Side-chain swaps in a minibinder for an oxidoreductase-like domain

Target, an oxidoreductase-like domain-containing protein from Comamonadaceae: MNPAVLRLQPLASLREARQCFAALQASASARQISLREPPAAPTTCCGRGCNGCVWEGFFAAAMYWQECALEALQS

Starting binder, 87 residues: SLAEFRRTLEPMFRAEMARLARELSEGRIDEEGLRFGFSHMLLRFFILARAMSAEGSPAEQEAYEDAVLRFYERGRRVVRRIVRENQ

Predicted starting complex, target first:
């Protein structure tokens, strides 16, 4: 069975990022594949606005983590 | 429109891939930095896709996201080639 969860998904909200982390971690666990830790969500604004710098960095890291996880699951 | 969205993304995609390739070849970033920069570009494309399709149906929103996925598939191949050529 090829689960559709192995498709790159947009991660432009914290909810989507957490859903993505959980789904890929579960898939990796079921296949006994080790994944690096997903990025930690920011706990405060960086002082320039919550959506301007620290949150963009988190979402970019989340996208990168997802790509790495998908490659690991495809090997 | 979707066609306008694709036309907007194309030059952005080409410029960012070229920028990342130059930075890698000049030693300003390593392979991980190249891959992270590519992921960051994709994030921006998805944000734009959502902004431009926000008032559309779920099917239209999915079509905008599928357009970004086409750039993702192209970009994966471009990144792999850039890494090989930087050996």
């Amino acid at each position: 069975m090829n689960p559709a969860v192995l498709r790159l998904q947009p991660l432009a909200s914290l909810r989507e990022a957490r859903q993505c982390f959980a789904a890929l971690q579960a898939s990796a666990s079921a296949r006994q594949i080790s994944l690096r830790e997903p990025p930690a969500a920011p706990t405060t604004c960086c002082g320039r606005g919550c959506n301007g710098c620290v949150w963009e960095g988190f979402f970019a890291a989340a996208m990168y983590w997802q790509e790495c996880a998908l490659e690991a699951l495809q090997s | 429109s979707l066609a306008e969205f694709r036309r907007t993304l194309e030059p952005m995609f080409r410029a960012e891939m070229a920028r990342l390739a130059r930075e890698l070849s000049e030693g300003r970033i390593d392979e991980e930095g190249l891959r992270f920069g590519f992921s960051h570009m994709l994030l921006r494309f998805f944000i734009l896709a959502r902004a431009m399709s926000a008032e559309g149906s779920p099917a239209e929103q999915e079509a905008y996201e599928d357009a970004v996925l086409r750039f993702y598939e192209r970009g994966r191949r471009v990144v792999r080639r850039i890494v090989r050529e930087n050996q």

The site combines a target loop, Arg7 to Ala12, with a helical stretch from Glu56 to Gln74. There, the target's nonpolar Phe59, Ala60, Met63 and Tyr64 lie between the acidic Glu56 on one side and Glu67 and Glu71 on the other. The binder meets this surface with its second and third helices. All structures and binding effects here are computed, not measured, and may be mistaken.

Each step alters the reference, the best design so far, and is compared with it. Swaps always concern binder residues and carry forward only when a variant becomes the reference.

Step 1. With valine in place of Leu43 and tyrosine in place of Arg44, the binder is predicted to hold the target less firmly. No reliable pose emerges. In the reference, Leu43 rests on target Phe59, Ala60 and Met63, and Arg44 pairs with target Glu56, so shorter reach or lost charge could be responsible.

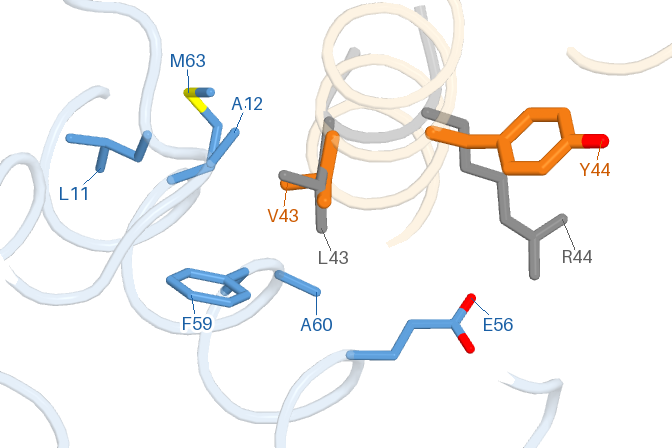
Valine in place of Leu43 and tyrosine in place of Arg44 near target Glu56, Phe59 and Met63, with old side chains gray, new ones orange and target residues blue. Each close-up shows one of several predicted models, with close polar atoms joined by dashes; some don't hold up in repeat predictions, and the text doesn't count them.

Step 2. Against the target, the variant with lysine in place of Arg35 and glycine in place of Tyr72 is predicted to perform on par with the reference. Lysine still lies against target Tyr64. Glycine gives up target Leu8 and Glu67, but a new salt bridge from binder Arg76 to Glu67 may compensate.

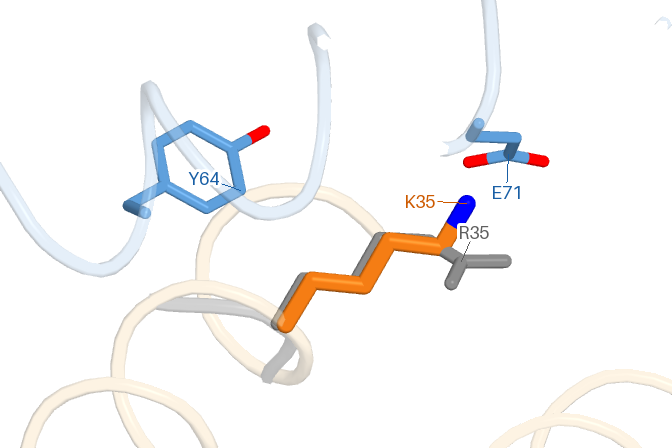
Lysine in place of Arg35, with target Tyr64 and Glu71.

Step 3. The mutant with alanine in place of Ser39, histidine in place of Tyr72 and isoleucine in place of Val83 should, by prediction, bind more avidly. It becomes the reference. Alanine stays against target Met63 and Tyr64, while histidine touches target Leu8 and takes over serine's hydrogen bonding to target Glu67. Ile83 makes no lasting contact. Binder Arg76 gains target Glu67 and Gln74, though Arg44 loses its salt bridge. No swap can be credited alone.

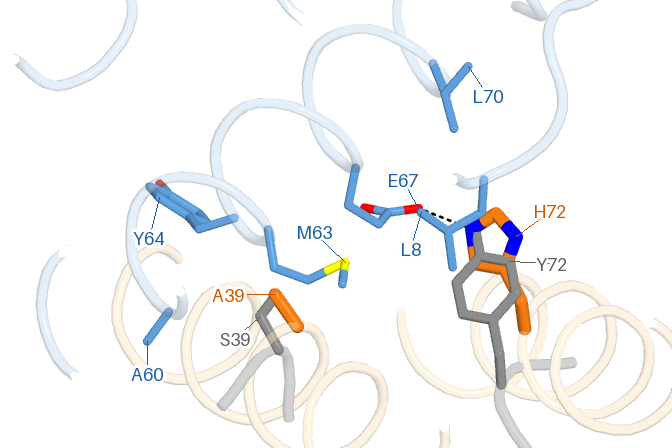
Alanine in place of Ser39 and histidine in place of Tyr72, with target Leu8, Met63, Tyr64 and Glu67.

Step 4. With alanine in place of Arg35 and threonine in place of Arg50, the modelled interaction loses much of its strength. The pose becomes uncertain. Neither short side chain seems likely to replace an arginine, one lying on target Tyr64, the other reaching target Pro10, Ala12 and Glu16.

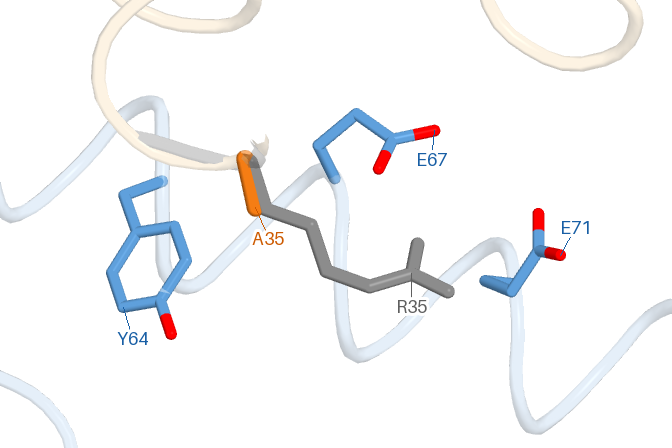
Alanine in place of Arg35, overlaid on the earlier pose, near target Tyr64 and Glu67.

Step 5. Introducing glutamate in place of Arg6 and arginine in place of Ile47 greatly raises the predicted affinity. This variant becomes the reference. Neither original residue touches the target consistently, nor does Glu6, but Arg47 forms a salt bridge with target Glu56. Restoring a positive partner to that acid is the likeliest explanation, although the swaps are not separated.

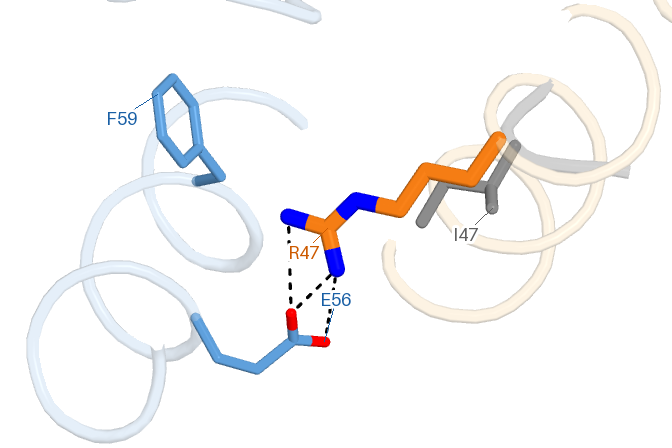
Arginine in place of Ile47, with target Glu56 and Phe59.

Step 6. With lysine in place of Glu32, tyrosine in place of Phe38 and tryptophan in place of Arg76, the binder is expected to hold far less firmly. No dependable pose remains. Lysine reverses a charge paired with target Arg36, tyrosine adds a hydroxyl near target Glu67, and tryptophan cannot reproduce arginine's salt bridges to target Glu67 and Glu71. Any of these may contribute.

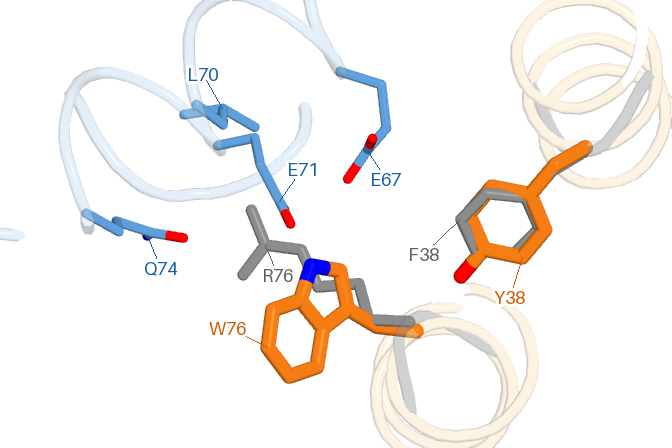
Tryptophan in place of Arg76 and tyrosine in place of Phe38, overlaid on the earlier pose, near target Glu67, Glu71 and Gln74.

Step 7. The variant with tryptophan in place of both His40 and Arg50, and phenylalanine in place of Glu65, performs far worse in the prediction. Trp40 lies against target Glu56 and Ala60 but lacks histidine's hydrogen bond to the acid. Trp50 loses a marginal hold on the loop, and Phe65 touches target Pro10 as glutamate does. These modest changes do not fully explain the drop.

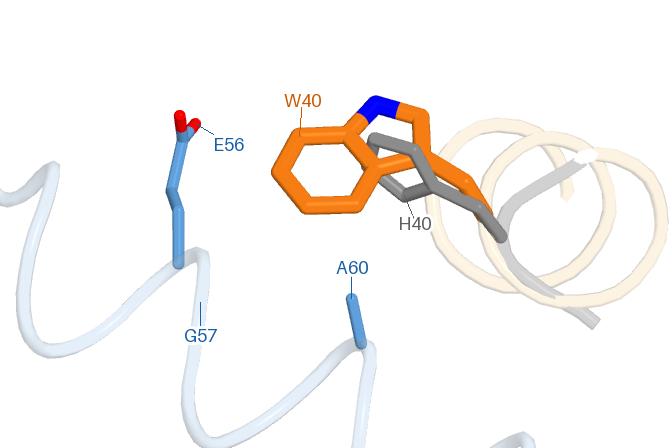
Tryptophan in place of His40, with target Glu56, Gly57 and Ala60.

Step 8. The mutant with methionine in place of Phe36 and arginine in place of Leu43 is expected to bind more avidly. It becomes the reference. Arg43 keeps leucine's contacts with target Phe59, Ala60 and Met63 and adds a salt bridge to target Glu56: its hydrocarbon stem and charged tip suit a nonpolar patch beside an acid. This plausibly outweighs losses elsewhere, including methionine's retreat from target Ala60 and Ala61 to Tyr64 alone.

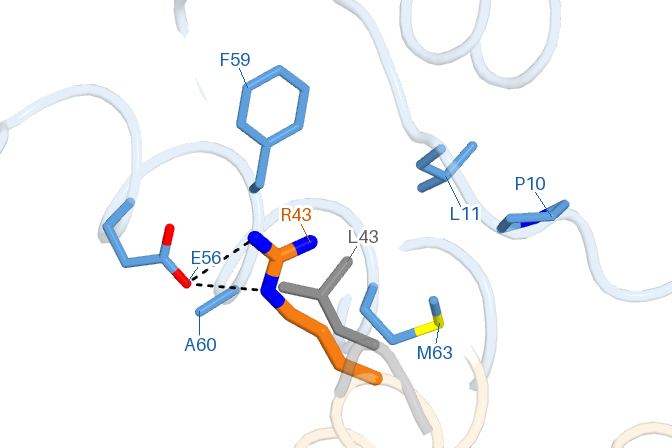
Arginine in place of Leu43, with target Glu56, Phe59, Ala60 and Met63.

Step 9. With lysine in place of Glu62 and isoleucine in place of Glu65, the interaction keeps its computed strength. The glutamates only graze target Arg7 and Pro10, respectively. Lysine makes no lasting contact and isoleucine remains marginal, suggesting that both positions are peripheral.

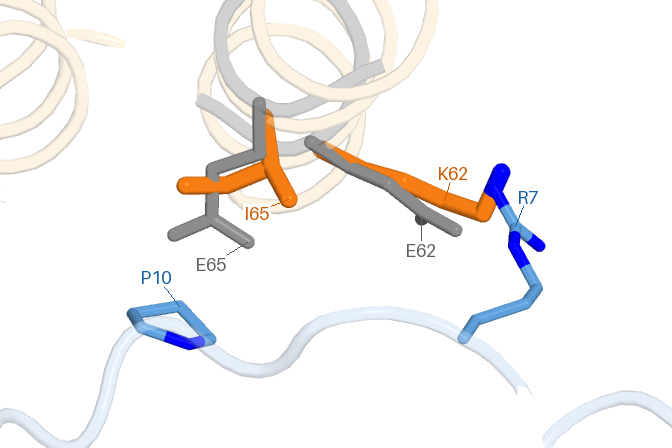
Lysine in place of Glu62 and isoleucine in place of Glu65, with target Arg7 and Pro10.

Step 10. Introducing tyrosine in place of Phe38, histidine in place of Arg50 and lysine in place of Leu69 sharply lowers the predicted affinity. Tyr38 keeps target Glu67, and His50 rests on target Pro10. Lys69 retains target Leu8 but puts a positive charge beside target Arg7, where leucine packs without repulsion. That may be costly, as may the loss of binder His72's hydrogen bond to Glu67.

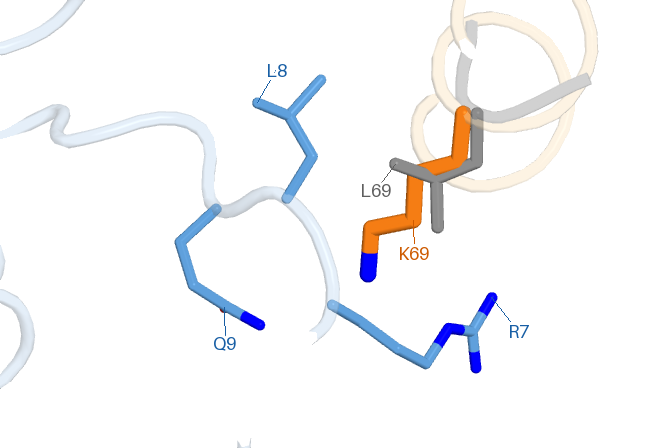
Lysine in place of Leu69, with target Arg7, Leu8 and Gln9.

Step 11. With leucine in place of Phe38, glutamine in place of Leu42 and isoleucine in place of Glu65, the modelled binder holds far less firmly. Leu38 only brushes target Glu67, which phenylalanine lies against, and polar Gln42 abandons target Leu8. The salt bridge from binder Arg80 to target Glu71 also disappears. Since Ile65 is tolerated in step 9, suspicion falls on the other two swaps.

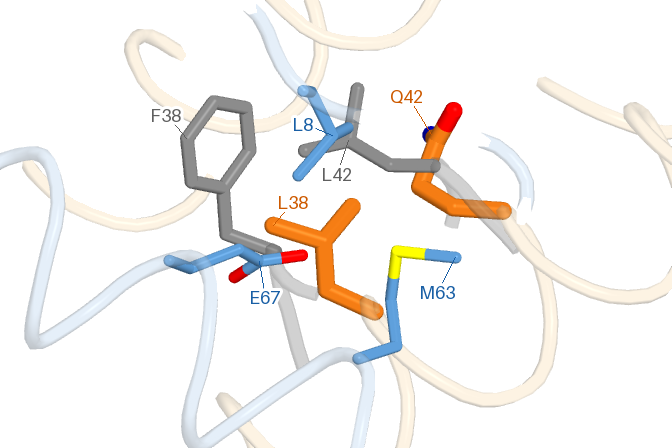
Glutamine in place of Leu42 and leucine in place of Phe38, with target Leu8, Met63 and Glu67.

Step 12. The variant with lysine in place of Arg35 and methionine in place of Phe46 is predicted to perform worse than the reference. Lysine barely reaches target Tyr64. Methionine keeps target Leu8 and Pro10 but loses Gln9 and Met63. Given that Lys35 is tolerated in step 2, the missing ring, which spans loop and helix, is the likelier cause.

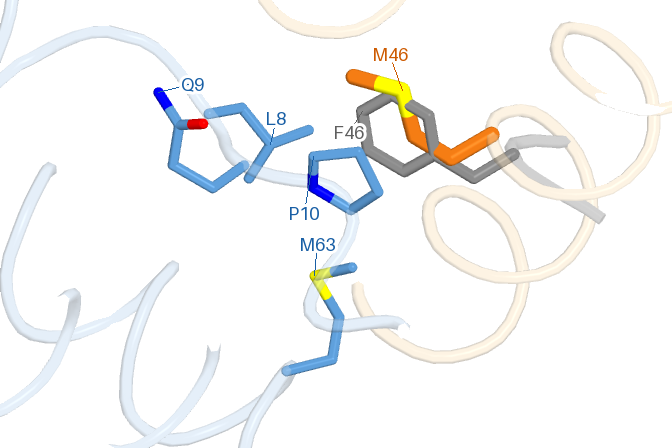
Methionine in place of Phe46, with target Leu8, Gln9, Pro10 and Met63.

Step 13. The mutant with phenylalanine in place of Arg43 and glutamine in place of Arg47 should, by prediction, bind far less avidly. Phenylalanine preserves the nonpolar contacts and glutamine hydrogen-bonds to target Glu56, but both salt bridges to that acid vanish. Neutral partners appear to be poor substitutes.

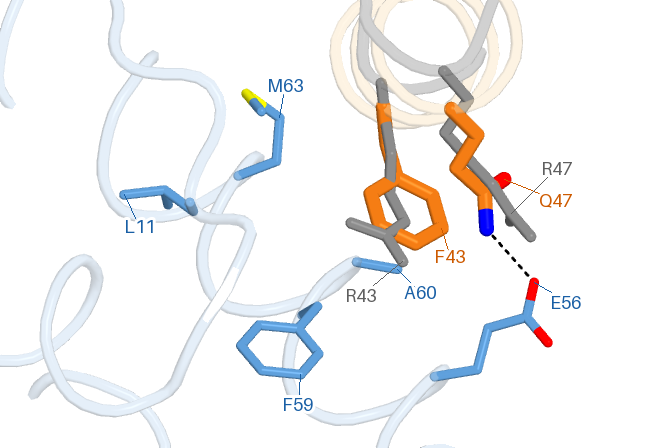
Phenylalanine in place of Arg43 and glutamine in place of Arg47, with target Glu56, Phe59 and Met63.

Step 14. With leucine in place of Phe46 and asparagine in place of Arg76, the computed interaction weakens greatly. The binder cannot be placed with confidence. Leucine probably covers less of the surface between target Leu8 and Met63, while short, neutral asparagine is ill suited to arginine's links with target Glu71 and Gln74.

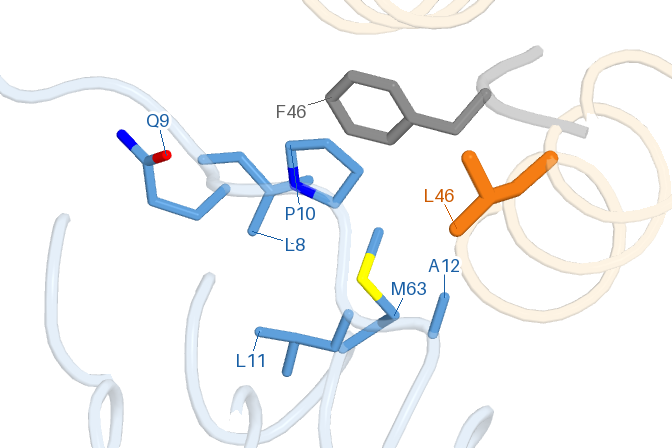
Leucine in place of Phe46, with target Leu8, Pro10 and Met63.

Step 15. Introducing aspartate in place of Glu32 and alanine in place of Arg47 leaves the predicted affinity about unchanged. Where glutamate only grazes target Tyr64, aspartate hydrogen-bonds to it and pairs with target Arg36. Alanine loses target Glu56. Either the gains offset this loss, or binder Arg43 alone satisfies the acid.

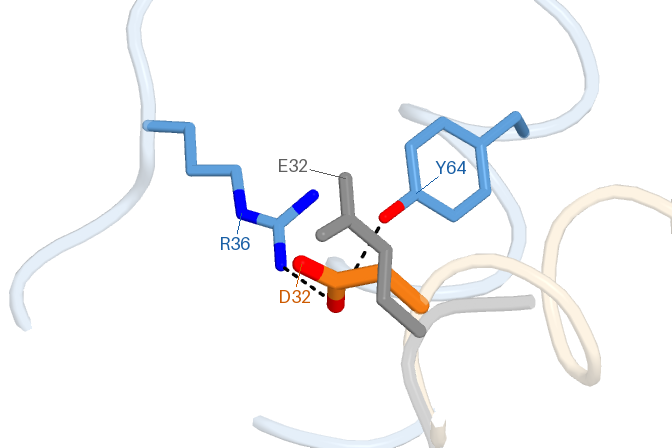
Aspartate in place of Glu32, with target Arg36 and Tyr64.

Step 16. With glutamate in place of Ala39 and threonine in place of Arg76, the binder is expected to hold far less firmly. No trustworthy pose results. Glutamate may crowd target Met63 and Tyr64, where alanine fits, and threonine removes the positive partner of target Glu71.

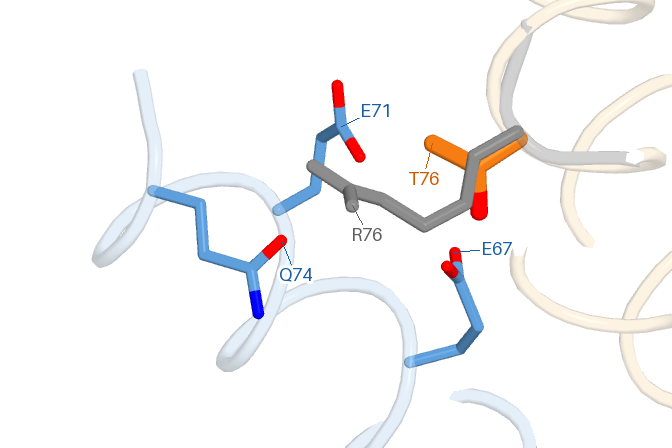
Threonine in place of Arg76, overlaid on the earlier pose, near target Glu67, Glu71 and Gln74.

Step 17. The variant with glutamate in place of Ala39 and lysine in place of Leu42 performs far worse in the prediction. The pose is again unresolved. Both swaps put charge into nonpolar contacts, against target Met63 and Tyr64 and against target Leu8. The recurrence implicates Glu39 without isolating it.

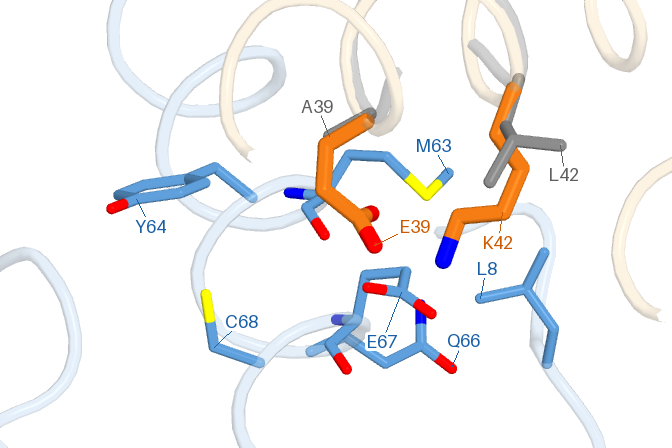
Glutamate in place of Ala39 and lysine in place of Leu42, overlaid on the earlier pose, near target Leu8, Met63 and Tyr64.

Step 18. The mutant with serine in place of Ala39 and tyrosine in place of Phe46 is expected to bind less avidly. Both keep their predecessors' contacts, and tyrosine adds a hydrogen bond to the backbone of target Leu8. The contacts do not explain the decline, though burying hydroxyls may carry a cost.

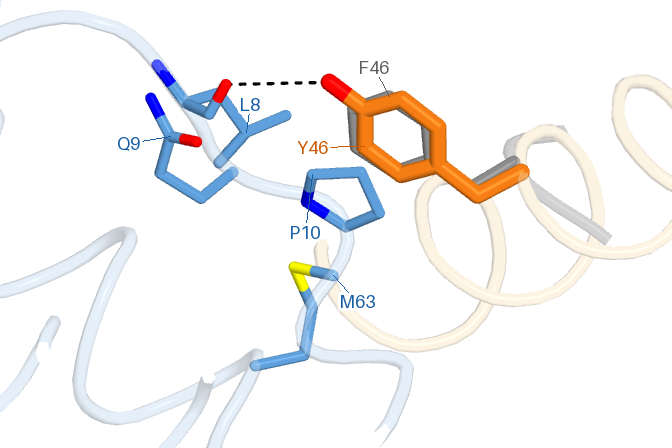
Tyrosine in place of Phe46, with target Leu8, Gln9, Pro10 and Met63.

The best design is that of step 8, which carries Glu6, Met36, Ala39, Arg43, Arg47, His72 and Ile83. It has a confidently modelled interface and is predicted to bind far better than the start.

Final binder: SLAEFERTLEPMFRAEMARLARELSEGRIDEEGLRMGFAHMLRRFFRLARAMSAEGSPAEQEAYEDAVLRFHERGRRVVRRIIRENQ

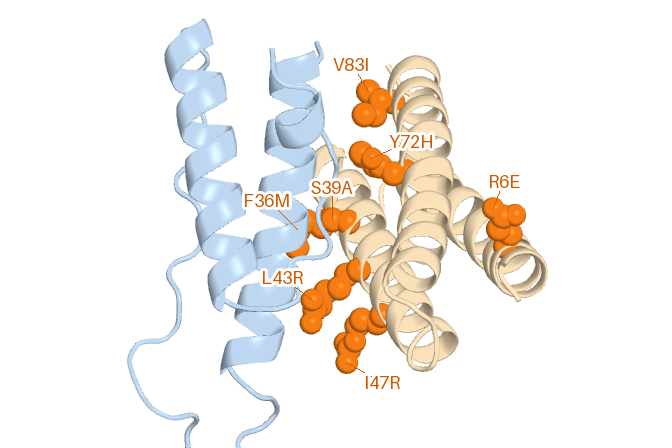
The final complex, with the target pale blue, the binder pale orange and side chains that differ from the start as orange spheres.

Because the swaps come in groups, preferences at single positions remain inferences. The predictions favor a nonpolar center: small Ala39 against target Met63 and Tyr64, Phe46 spanning the target's loop and Met63, and Leu42 and Leu69 on target Leu8. Binder Arg35 and Met36 cover target Tyr64, and Phe38 lies against target Glu67.

Around this center, they favor complementary polar groups: Arg43, supported by Arg47, for target Glu56; His72 for target Glu67; Arg76 and Arg80 for target Glu71; and Asp66 for target Arg7. They disfavor charge or added hydroxyls at binder positions 39, 42 and 46, losing the ring at 46, positive charge beside target Arg7, replacing binder Arg76, and leaving target Glu56 without a positive partner.